The target is an HhH-GPD domain-containing protein from the TACK group, possibly a single domain of it.

Target sequence: MDKPDYLVWSRKYDKAYGWQAQRERELGAKFRKNKALSCKDLAAVVEWKFKDDSEKKTRALELVNRNSEEKVQRITSQILSLPNADDAYRLNCLTTLEGISPVLASVILTFFDPHNYGIFDLAIWKSLLGNAPPGLYTPQNYIRLLQALRKTAAKHNLDARTIDKALYKKNVDEAS

Starting binder: MARKMTISELADQLRQLYVAMRKQVPKDSGDGATARRIIQNFLDIVREQLEAARSGEIEIVDD

Predicted starting complex, target first:
């Protein structure tokens, strides 16, 4: 795909997932303003990710609700307020929060900085890197995905999240 | 319900965090406050993970 194709597919994503697109913008603005998340914010990320899967949503909420406000504030502020924070540092800190998988960590980072981050997803991996390894969802593999995603984004002068949305929506529509 | 982890999984998590923390610590002596904050965050996380294992929030299981 070239730049116009990514833009068309990214707009199709936003049209199909209007509620998620609006929440993503709202939470992202909040994370950038506060340079941290609250426990309520972690729950909102879970609600966003598992909007259509009530069983996963319930189980993930049970886990993320175990975190204290102090722990969430400290860990998230450390990785969002620190200038030049490394991707590996951000990911490995976030995944020590109860209930925060590498996938959910990618959502937090993508909301915070959509220019540089995208959602960790198998369809995006296959589009950019080919066959997924066993045990895909690790911080190290997310960093490999980010490298490919950022390379494609830079080539087309687009945000990483724009590439991510486009690849996701194209995959969903062509699989049906 | 308790989160289940093997000893190997917990050790790998903390090892990867240590490596990432080490790379993040500024090499410049002028950034001492930042270095102390990064190192203290690592120590706090280790303490929290050990307490979670002791309390049963993390159930340590066999590999």
């Amino acid at each position: 795909m070239d730049k116009p194709d990514y833009l068309v597919w990214s707009r199709k994503y936003d049209k199909a997932y209007g509620w998620q697109a609006q929440r993503e913008r709202e939470l992202g603005a909040k994370f950038r303003k506060n340079k941290a998340l609250s426990c309520k914010d972690l729950a909102a990320v879970v609600e966003w990710k598992f909007k259509d899967d009530s069983e996963k949503k319930t189980r993930a909420l049970e886990l993320v609700n175990r975190n204290s406000e102090e722990k969430v504030q400290r860990i998230t502020s450390q990785i969002l307020s620190l200038p030049n924070a490394d991707d590996a540092y951000r990911l490995n800190c976030l995944t020590t929060l109860e209930g925060i998988s590498p996938v959910l960590a990618s959502v937090i980072l993508t909301f915070f900085d959509p220019h540089n981050y995208g959602i960790f997803d198998l369809a995006i991996w296959k589009s950019l890197l080919g066959n997924a390894p066993p045990g895909l969802y690790t911080p190290q593999n997310y960093i490999r995905l980010l490298q490919a995603l950022r390379k494609t984004a830079a080539k087309h002068n687009l945000d990483a999240r724009t590439i991510d949305k486009a690849l996701y929506k194209k995959n969903v529509d062509e699989a049906s | 319900m308790a989160r289940k982890m093997t000893i190997s999984e917990l050790a790998d998590q903390l090892r990867q965090l240590y490596v990432a923390m080490r790379k993040q610590v500024p090499k410049d002596s002028g950034d001492g406050a930042t270095a102390r904050r990064i190192i203290q965050n690592f120590l706090d996380i280790v303490r929290e993970q050990l307490e979670a294992a002791r309390s049963g929030e993390i159930e340590i299981v066999d590999d």

All structures here are computed, and every verdict on binding comes from scoring those modeled interfaces, not from measurement.

## Step 1

Are the binder mutations M1D, Q16L and R37Y predicted to favor binding?

Prediction: No, they are strongly unfavorable, and the starting design remains the template, the best design so far. In it, M1's backbone hydrogen-bonds to target R66, first-helix Q16 hydrogen-bonds to target Q140, and second-helix R37 grazes target Q78. Leucine cannot supply Q16's bond, but the variant has no reliable pose to reveal the cause.

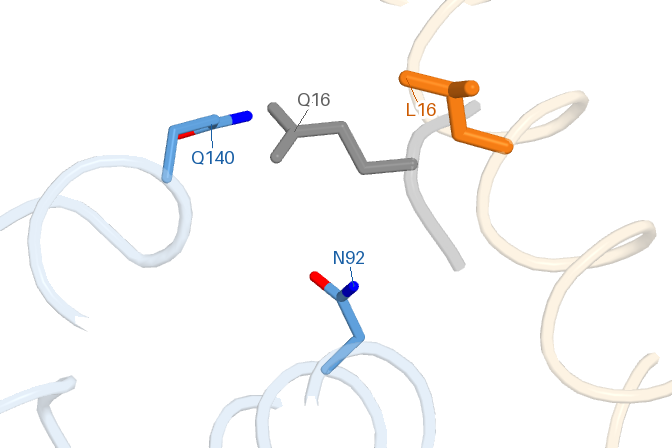
Q16L near target N92 and Q140, with the old side chain gray, the new one orange and target residues blue. Dashes in these pictures mark polar contacts in a single prediction; some don't hold up in repeat predictions, and the text doesn't count them.

## Step 2

Are A2V, D44G and I45A expected to compromise binding?

Prediction: Yes, severely. A2 only brushes target R66, but on the second helix D44 forms a salt bridge with target R74, and I45 rests against target I75 and T96. Glycine removes the charge and can loosen a helix, while alanine offers little hydrophobic bulk. Either could explain why no dependable complex emerges.

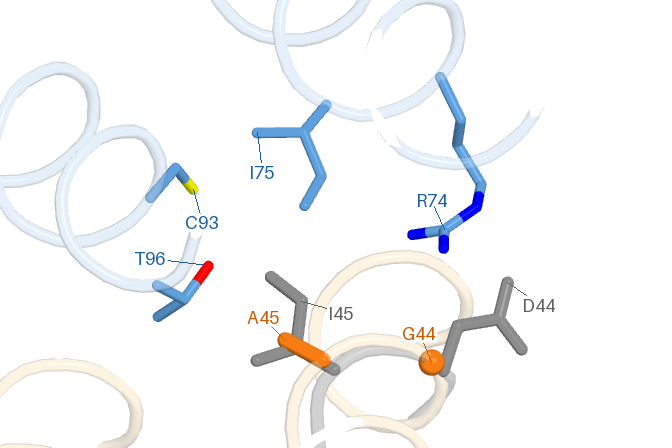
I45A and D44G overlaid on the template's pose, near target R74, I75 and T96.

## Step 3

Do Q16Y, D44M and E57D give better predicted affinity than the template has?

Prediction: No, much poorer. Y16 lies against target Q140 without the old hydrogen bond, and M44 touches target R74 without the salt bridge. D57 loses a faint contact with target R66. Binder K23 gains a salt bridge to target D86, but binder N41 loses its bond to target Y89. Trading polar bonds for packing may be costly here.

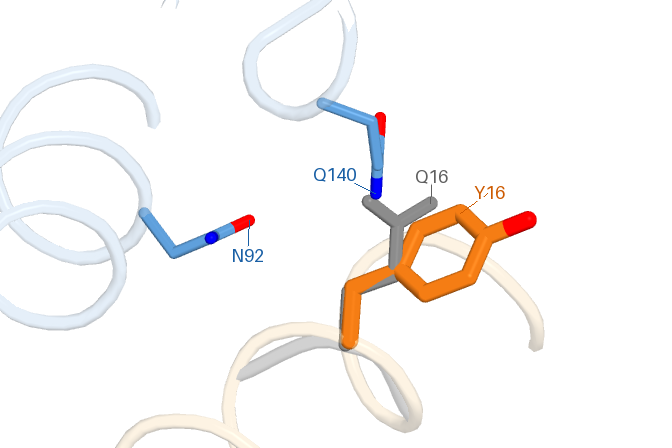
Q16Y beside target N92 and Q140.

## Step 4

Would L17A, I38S and Q49N be a favorable change in the model?

Prediction: No, a very unfavorable one, leaving the binder's placement uncertain. L17 nestles against target N92 and C93, and I38 against target L82 and Y89, while Q49 just reaches target T96. Shrinking a hydrophobic side chain on each helix probably strips away important packing.

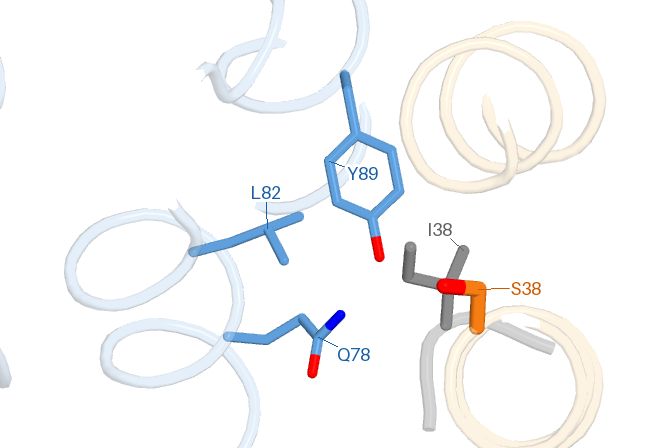
I38S superimposed on the template's pose, near target Q78, L82 and Y89.

## Step 5

Do M1E, Q16N and E48D compromise predicted binding?

Prediction: They don't; they strengthen it, and this variant becomes the template. E1 keeps the backbone bond to target R66. D48, on the second helix, retains E48's packing against target K71 and salt bridge to target R74, but no longer sits close to the negative target E70. Less repulsion may explain the gain, though no mutation is tested alone.

Some bonds go: N16 merely skims target N92 and Q140, and target R74 loses its hydrogen bond with binder N41 and its salt bridge with binder D44.

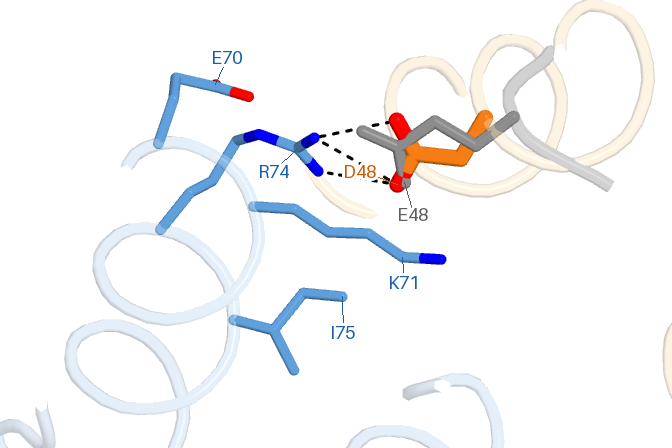
E48D among target E70, K71, R74 and I75.

## Step 6

Should E1M, R37G and A52M raise affinity above the template's?

Prediction: No, it falls sharply, and the complex cannot be modeled with confidence. E1M undoes a mutation at a position that bonds through its backbone, and A52 has no stable target contact. In this template, R37 hydrogen-bonds to target Q78 and S81. Glycine would forfeit those bonds and might weaken the helix.

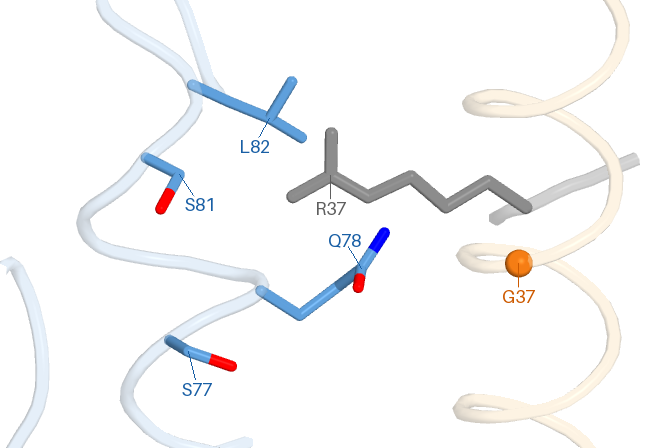
R37G near target S77, Q78, S81 and L82.

## Step 7

Is the combination N16Y, A20W and I45F predicted to be favorable?

Prediction: No, highly unfavorable. N16 has little contact to lose, but first-helix A20 fits against target A88 and Y89, and I45 against target I75 and T96. Aromatic rings may crowd these sites, although without a trustworthy pose that remains an inference.

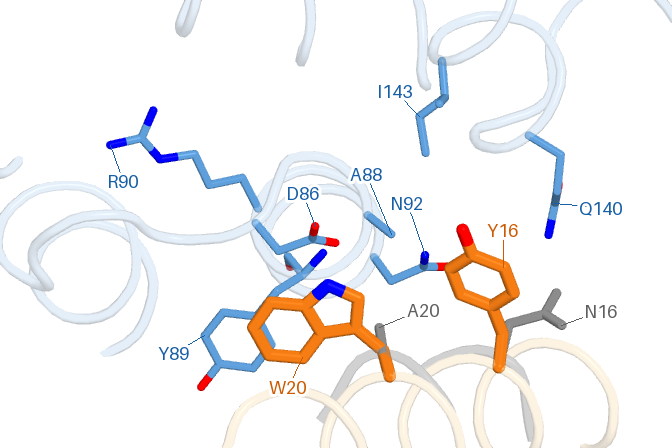
A20W and N16Y overlaid on the template's pose, near target A88, Y89, N92 and Q140.

## Step 8

Would A20M, Q24Y and N41K harm binding in the model?

Prediction: Yes, badly, and no convincing pose is found. All three positions meet target Y89. A20 packs there, and N41 hydrogen-bonds to it. Q24 lies across target L82, A85 and Y89 while bonding to the backbone of target D86. Larger replacements could disturb both the close fit and the bond geometry.

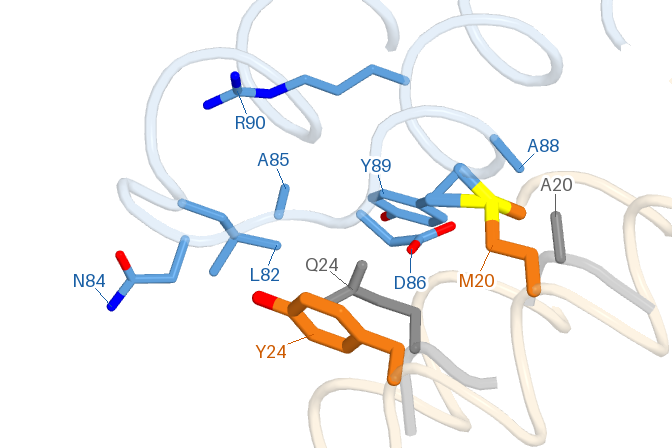
Q24Y and A20M near target L82, A85, D86, A88 and Y89.

## Step 9

Do Q24F, D48W and I58K improve on the template's computed affinity?

Prediction: No, it is far poorer, with the docking unresolved. Phenylalanine cannot make Q24's hydrogen bond to the target's D86 backbone, and tryptophan cannot replace D48's salt bridge to target R74. I58, on a strand, hardly reaches target E98, so the polar losses are the likelier causes.

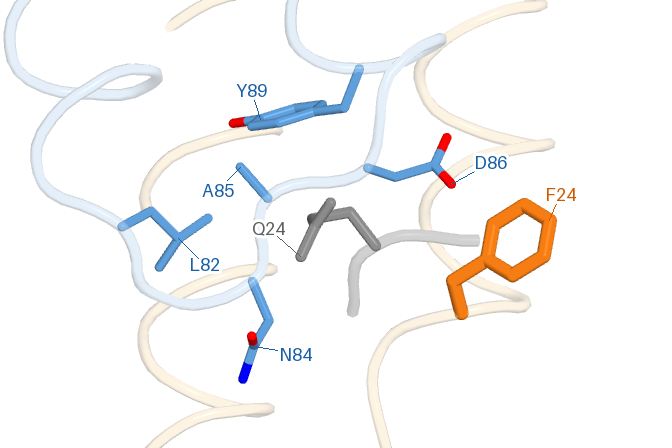
Q24F placed on the template's pose, near target L82, A85, D86 and Y89.

## Step 10

Are A20D, K23H and I38H expected to favor binding?

Prediction: No, they count heavily against it, and the new contacts are uncertain. K23 only grazes target D86. A20 and I38, however, cover the largely nonpolar surface of target L82, A88 and Y89, where burying a charged aspartate or polar histidine is probably costly.

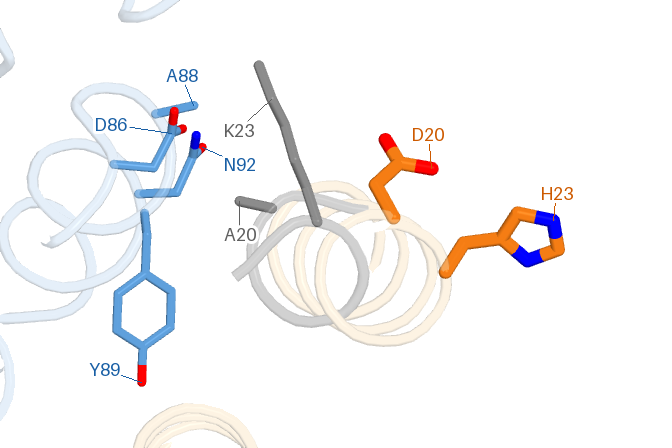
A20D and K23H overlaid on the template's pose, near target D86, A88 and Y89.

## Step 11

Is modeled binding compromised by I38M, I45V and E57D?

Prediction: Yes, greatly. M38 keeps target Y89 but loses L82, and the shorter V45 keeps target T96 but loses I75. D57 gains a backbone bond to target R66, and binder L17 and Q24 add packing on target Y89 and D86 respectively, without compensating. The isoleucines' shape seems to matter as well as their hydrophobicity.

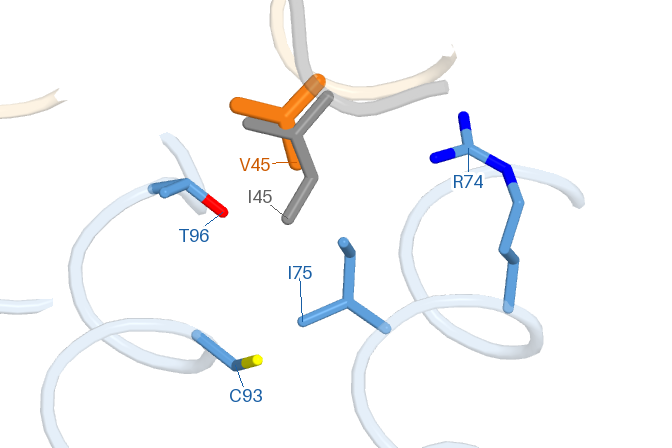
I45V beside target R74, I75, C93 and T96.

## Step 12

Do L17E, M21L and Q24M yield higher predicted affinity than the template?

Prediction: No, much lower, and no pose is credible. Glutamate brings a charge to where L17 meets target N92 and C93, and methionine lacks the amide that bonds Q24 to the target's D86 backbone. M21 scarcely touches target Y89, making it the weaker suspect.

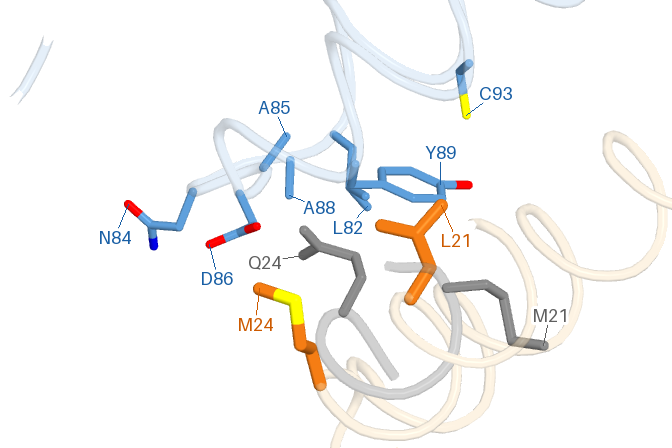
Q24M and M21L superimposed on the template's pose, near target L82, D86, Y89 and C93.

## Step 13

Does the model rate A2P, V19N and D28N as favorable?

Prediction: Yes, favorable, and the variant becomes the template. Positions 2 and 19 make no lasting target contact before or after. Position 28, on the first helix, goes from no steady contact to a hydrogen bond with the target's loop residue N84. Binder Q24 and the backbone of binder K27 also gain bonds to N84, and K27 settles against target D86. An amide that both donates and accepts hydrogen bonds plausibly suits this loop, though the credit belongs to the set.

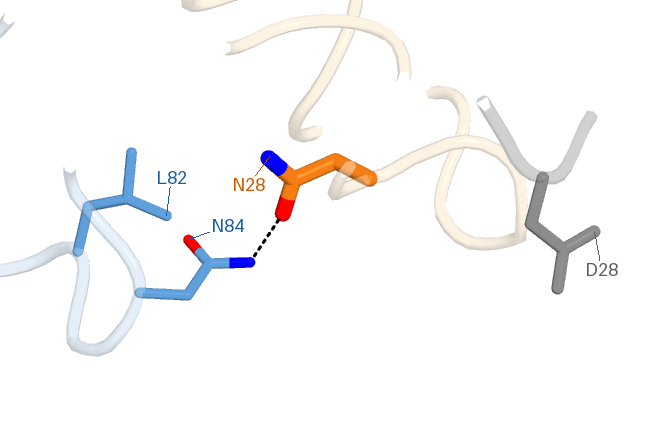
D28N near target L82 and N84, with the old binder laid onto the new pose.

## Step 14

Are N16H, I45T and D48N predicted to weaken binding?

Prediction: Yes, drastically, leaving no reliable complex. N16 is marginal to the interface. Threonine is smaller and more polar than the I45 that fits against target I75 and T96. Asparagine keeps D48's size but removes the charge pairing with target R74. Either loss could be responsible.

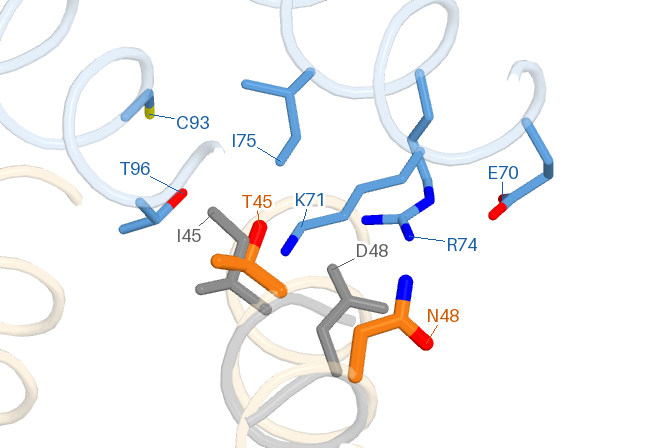
I45T and D48N overlaid on the template's pose, near target K71, R74, I75 and T96.

## Step 15

Would K23Q, R37G and A52M give better computed affinity?

Prediction: No, far poorer. Positions 23 and 37 brush target D86 and Q78 both before and after, and M52 newly grazes target K71 and E98. These small differences don't explain the drop. Elsewhere, Q24's bonds and K27's backbone bond to target N84 disappear, perhaps because a glycine in the helix shifts the binder.

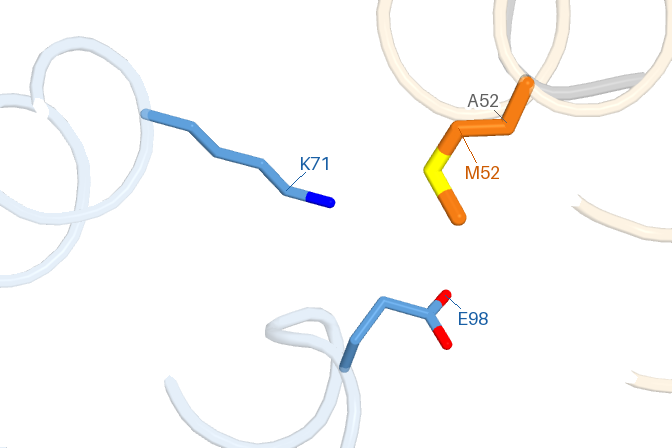
A52M near target K71 and E98.

## Step 16

Are R3I, T34I and R37G a favorable set in the model?

Prediction: No, a very unfavorable one, with no clear docking. R3, on the binder's first strand, forms a salt bridge with target E98 that isoleucine cannot make. T34 and R37 only skim target L82 and Q78. Every variant containing R37G fares badly, but it never appears alone.

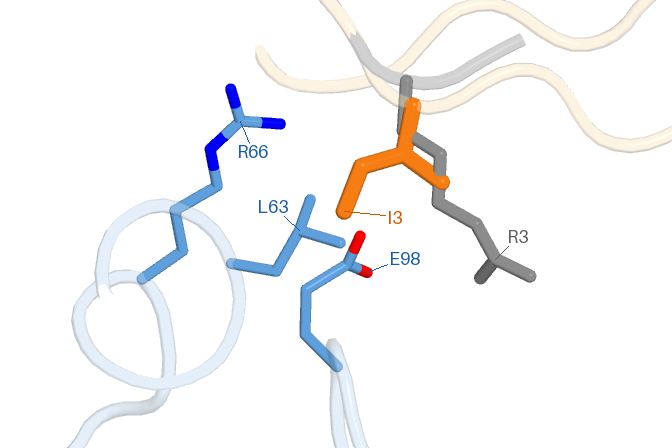
R3I placed on the template's pose, near target L63, R66 and E98.

## Step 17

Do E1R, I45V and E57R compromise the expected binding?

Prediction: Yes, plainly, though not drastically. R1 keeps the backbone bond to target R66, and R57 still grazes it, but both now bring positive charge near that arginine. V45 again loses target I75. Binder Q24 and K27 each give up a bond to target N84, and K27 its packing on target D86.

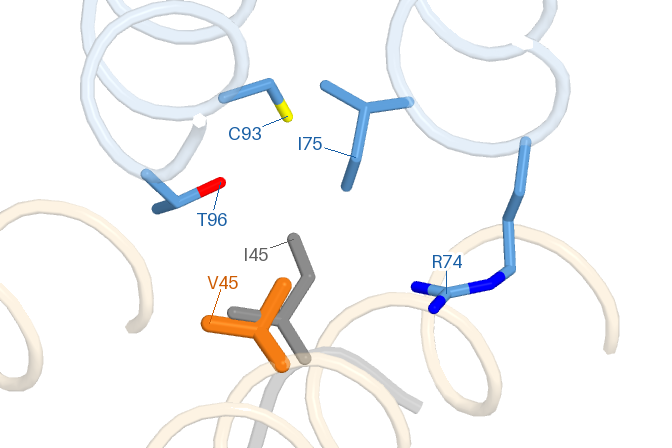
I45V among target R74, I75, C93 and T96.

## Step 18

Is predicted affinity higher with R47T, D48Q and Q49T than in the template?

Prediction: No, it is much lower, and the pose is doubtful. Replacing R47 should ease repulsion with target R74, and Q49 only brushes target K71 and T96. Glutamine, however, cannot keep D48's salt bridge to target R74, which may outweigh any relief.

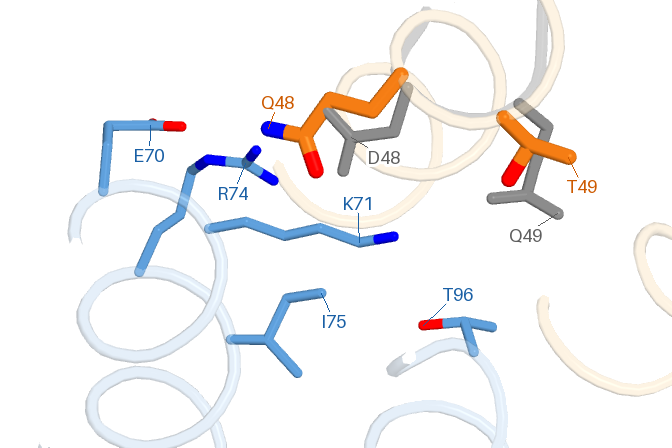
D48Q and Q49T overlaid on the template's pose, near target K71, R74 and T96.

## Step 19

Are E1D, L17F and I38D predicted to help binding?

Prediction: No, they are strongly unfavorable, and the binder cannot be confidently placed. Aspartate could preserve E1's backbone bond to target R66. Phenylalanine may be too bulky for L17's place against target N92 and C93, and D38 would put a charge against the hydrophobic target L82 and Y89.

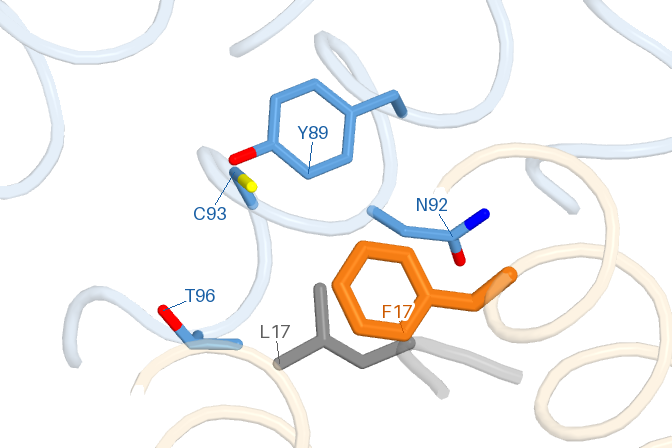
L17F near target Y89, N92, C93 and T96.

## The resulting design

The overall best comes from step 13 and carries M1E, A2P, Q16N, V19N, D28N and E48D. Its interface is modeled confidently, and it is predicted to bind better than the starting design.

Final binder: EPRKMTISELADQLRNLYNAMRKQVPKNSGDGATARRIIQNFLDIVRDQLEAARSGEIEIVDD

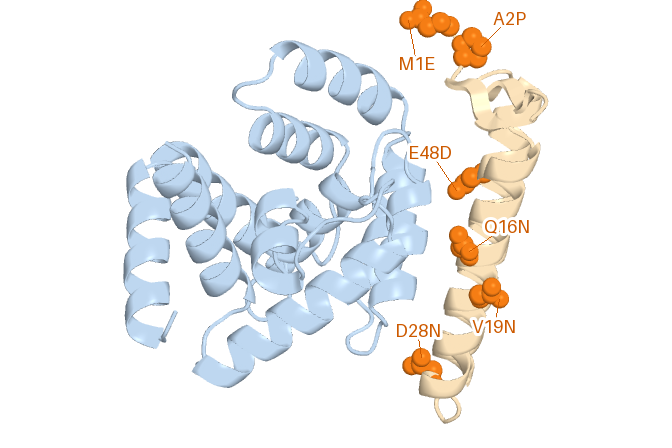
The whole final complex, with the target pale blue, the binder pale orange and side chains that differ from the start as orange spheres.

## What the target wants

Since mutations come in groups, each position's preference is an inference. The predictions favor a closely fitted nonpolar center: binder L17 against target N92 and C93, a small A20 against target A88 and Y89, I38 against target L82 and Y89, and I45 against target I75 and T96.

Around it, they favor polar partners. Amides at binder positions 24 and 28 bond to the target's N84–D86 loop, assisted by binder K27, and another at 41 bonds to target Y89. Binder R3 pairs with target E98, and a short acidic side chain at 48 pairs with target R74 while staying clear of target E70. Binder position 1 holds target R66 through its backbone.

The predictions argue for avoiding smaller, bulkier or polar replacements in the center, the loss of the amide at 24 or the charge at 48, and glycine in the second helix.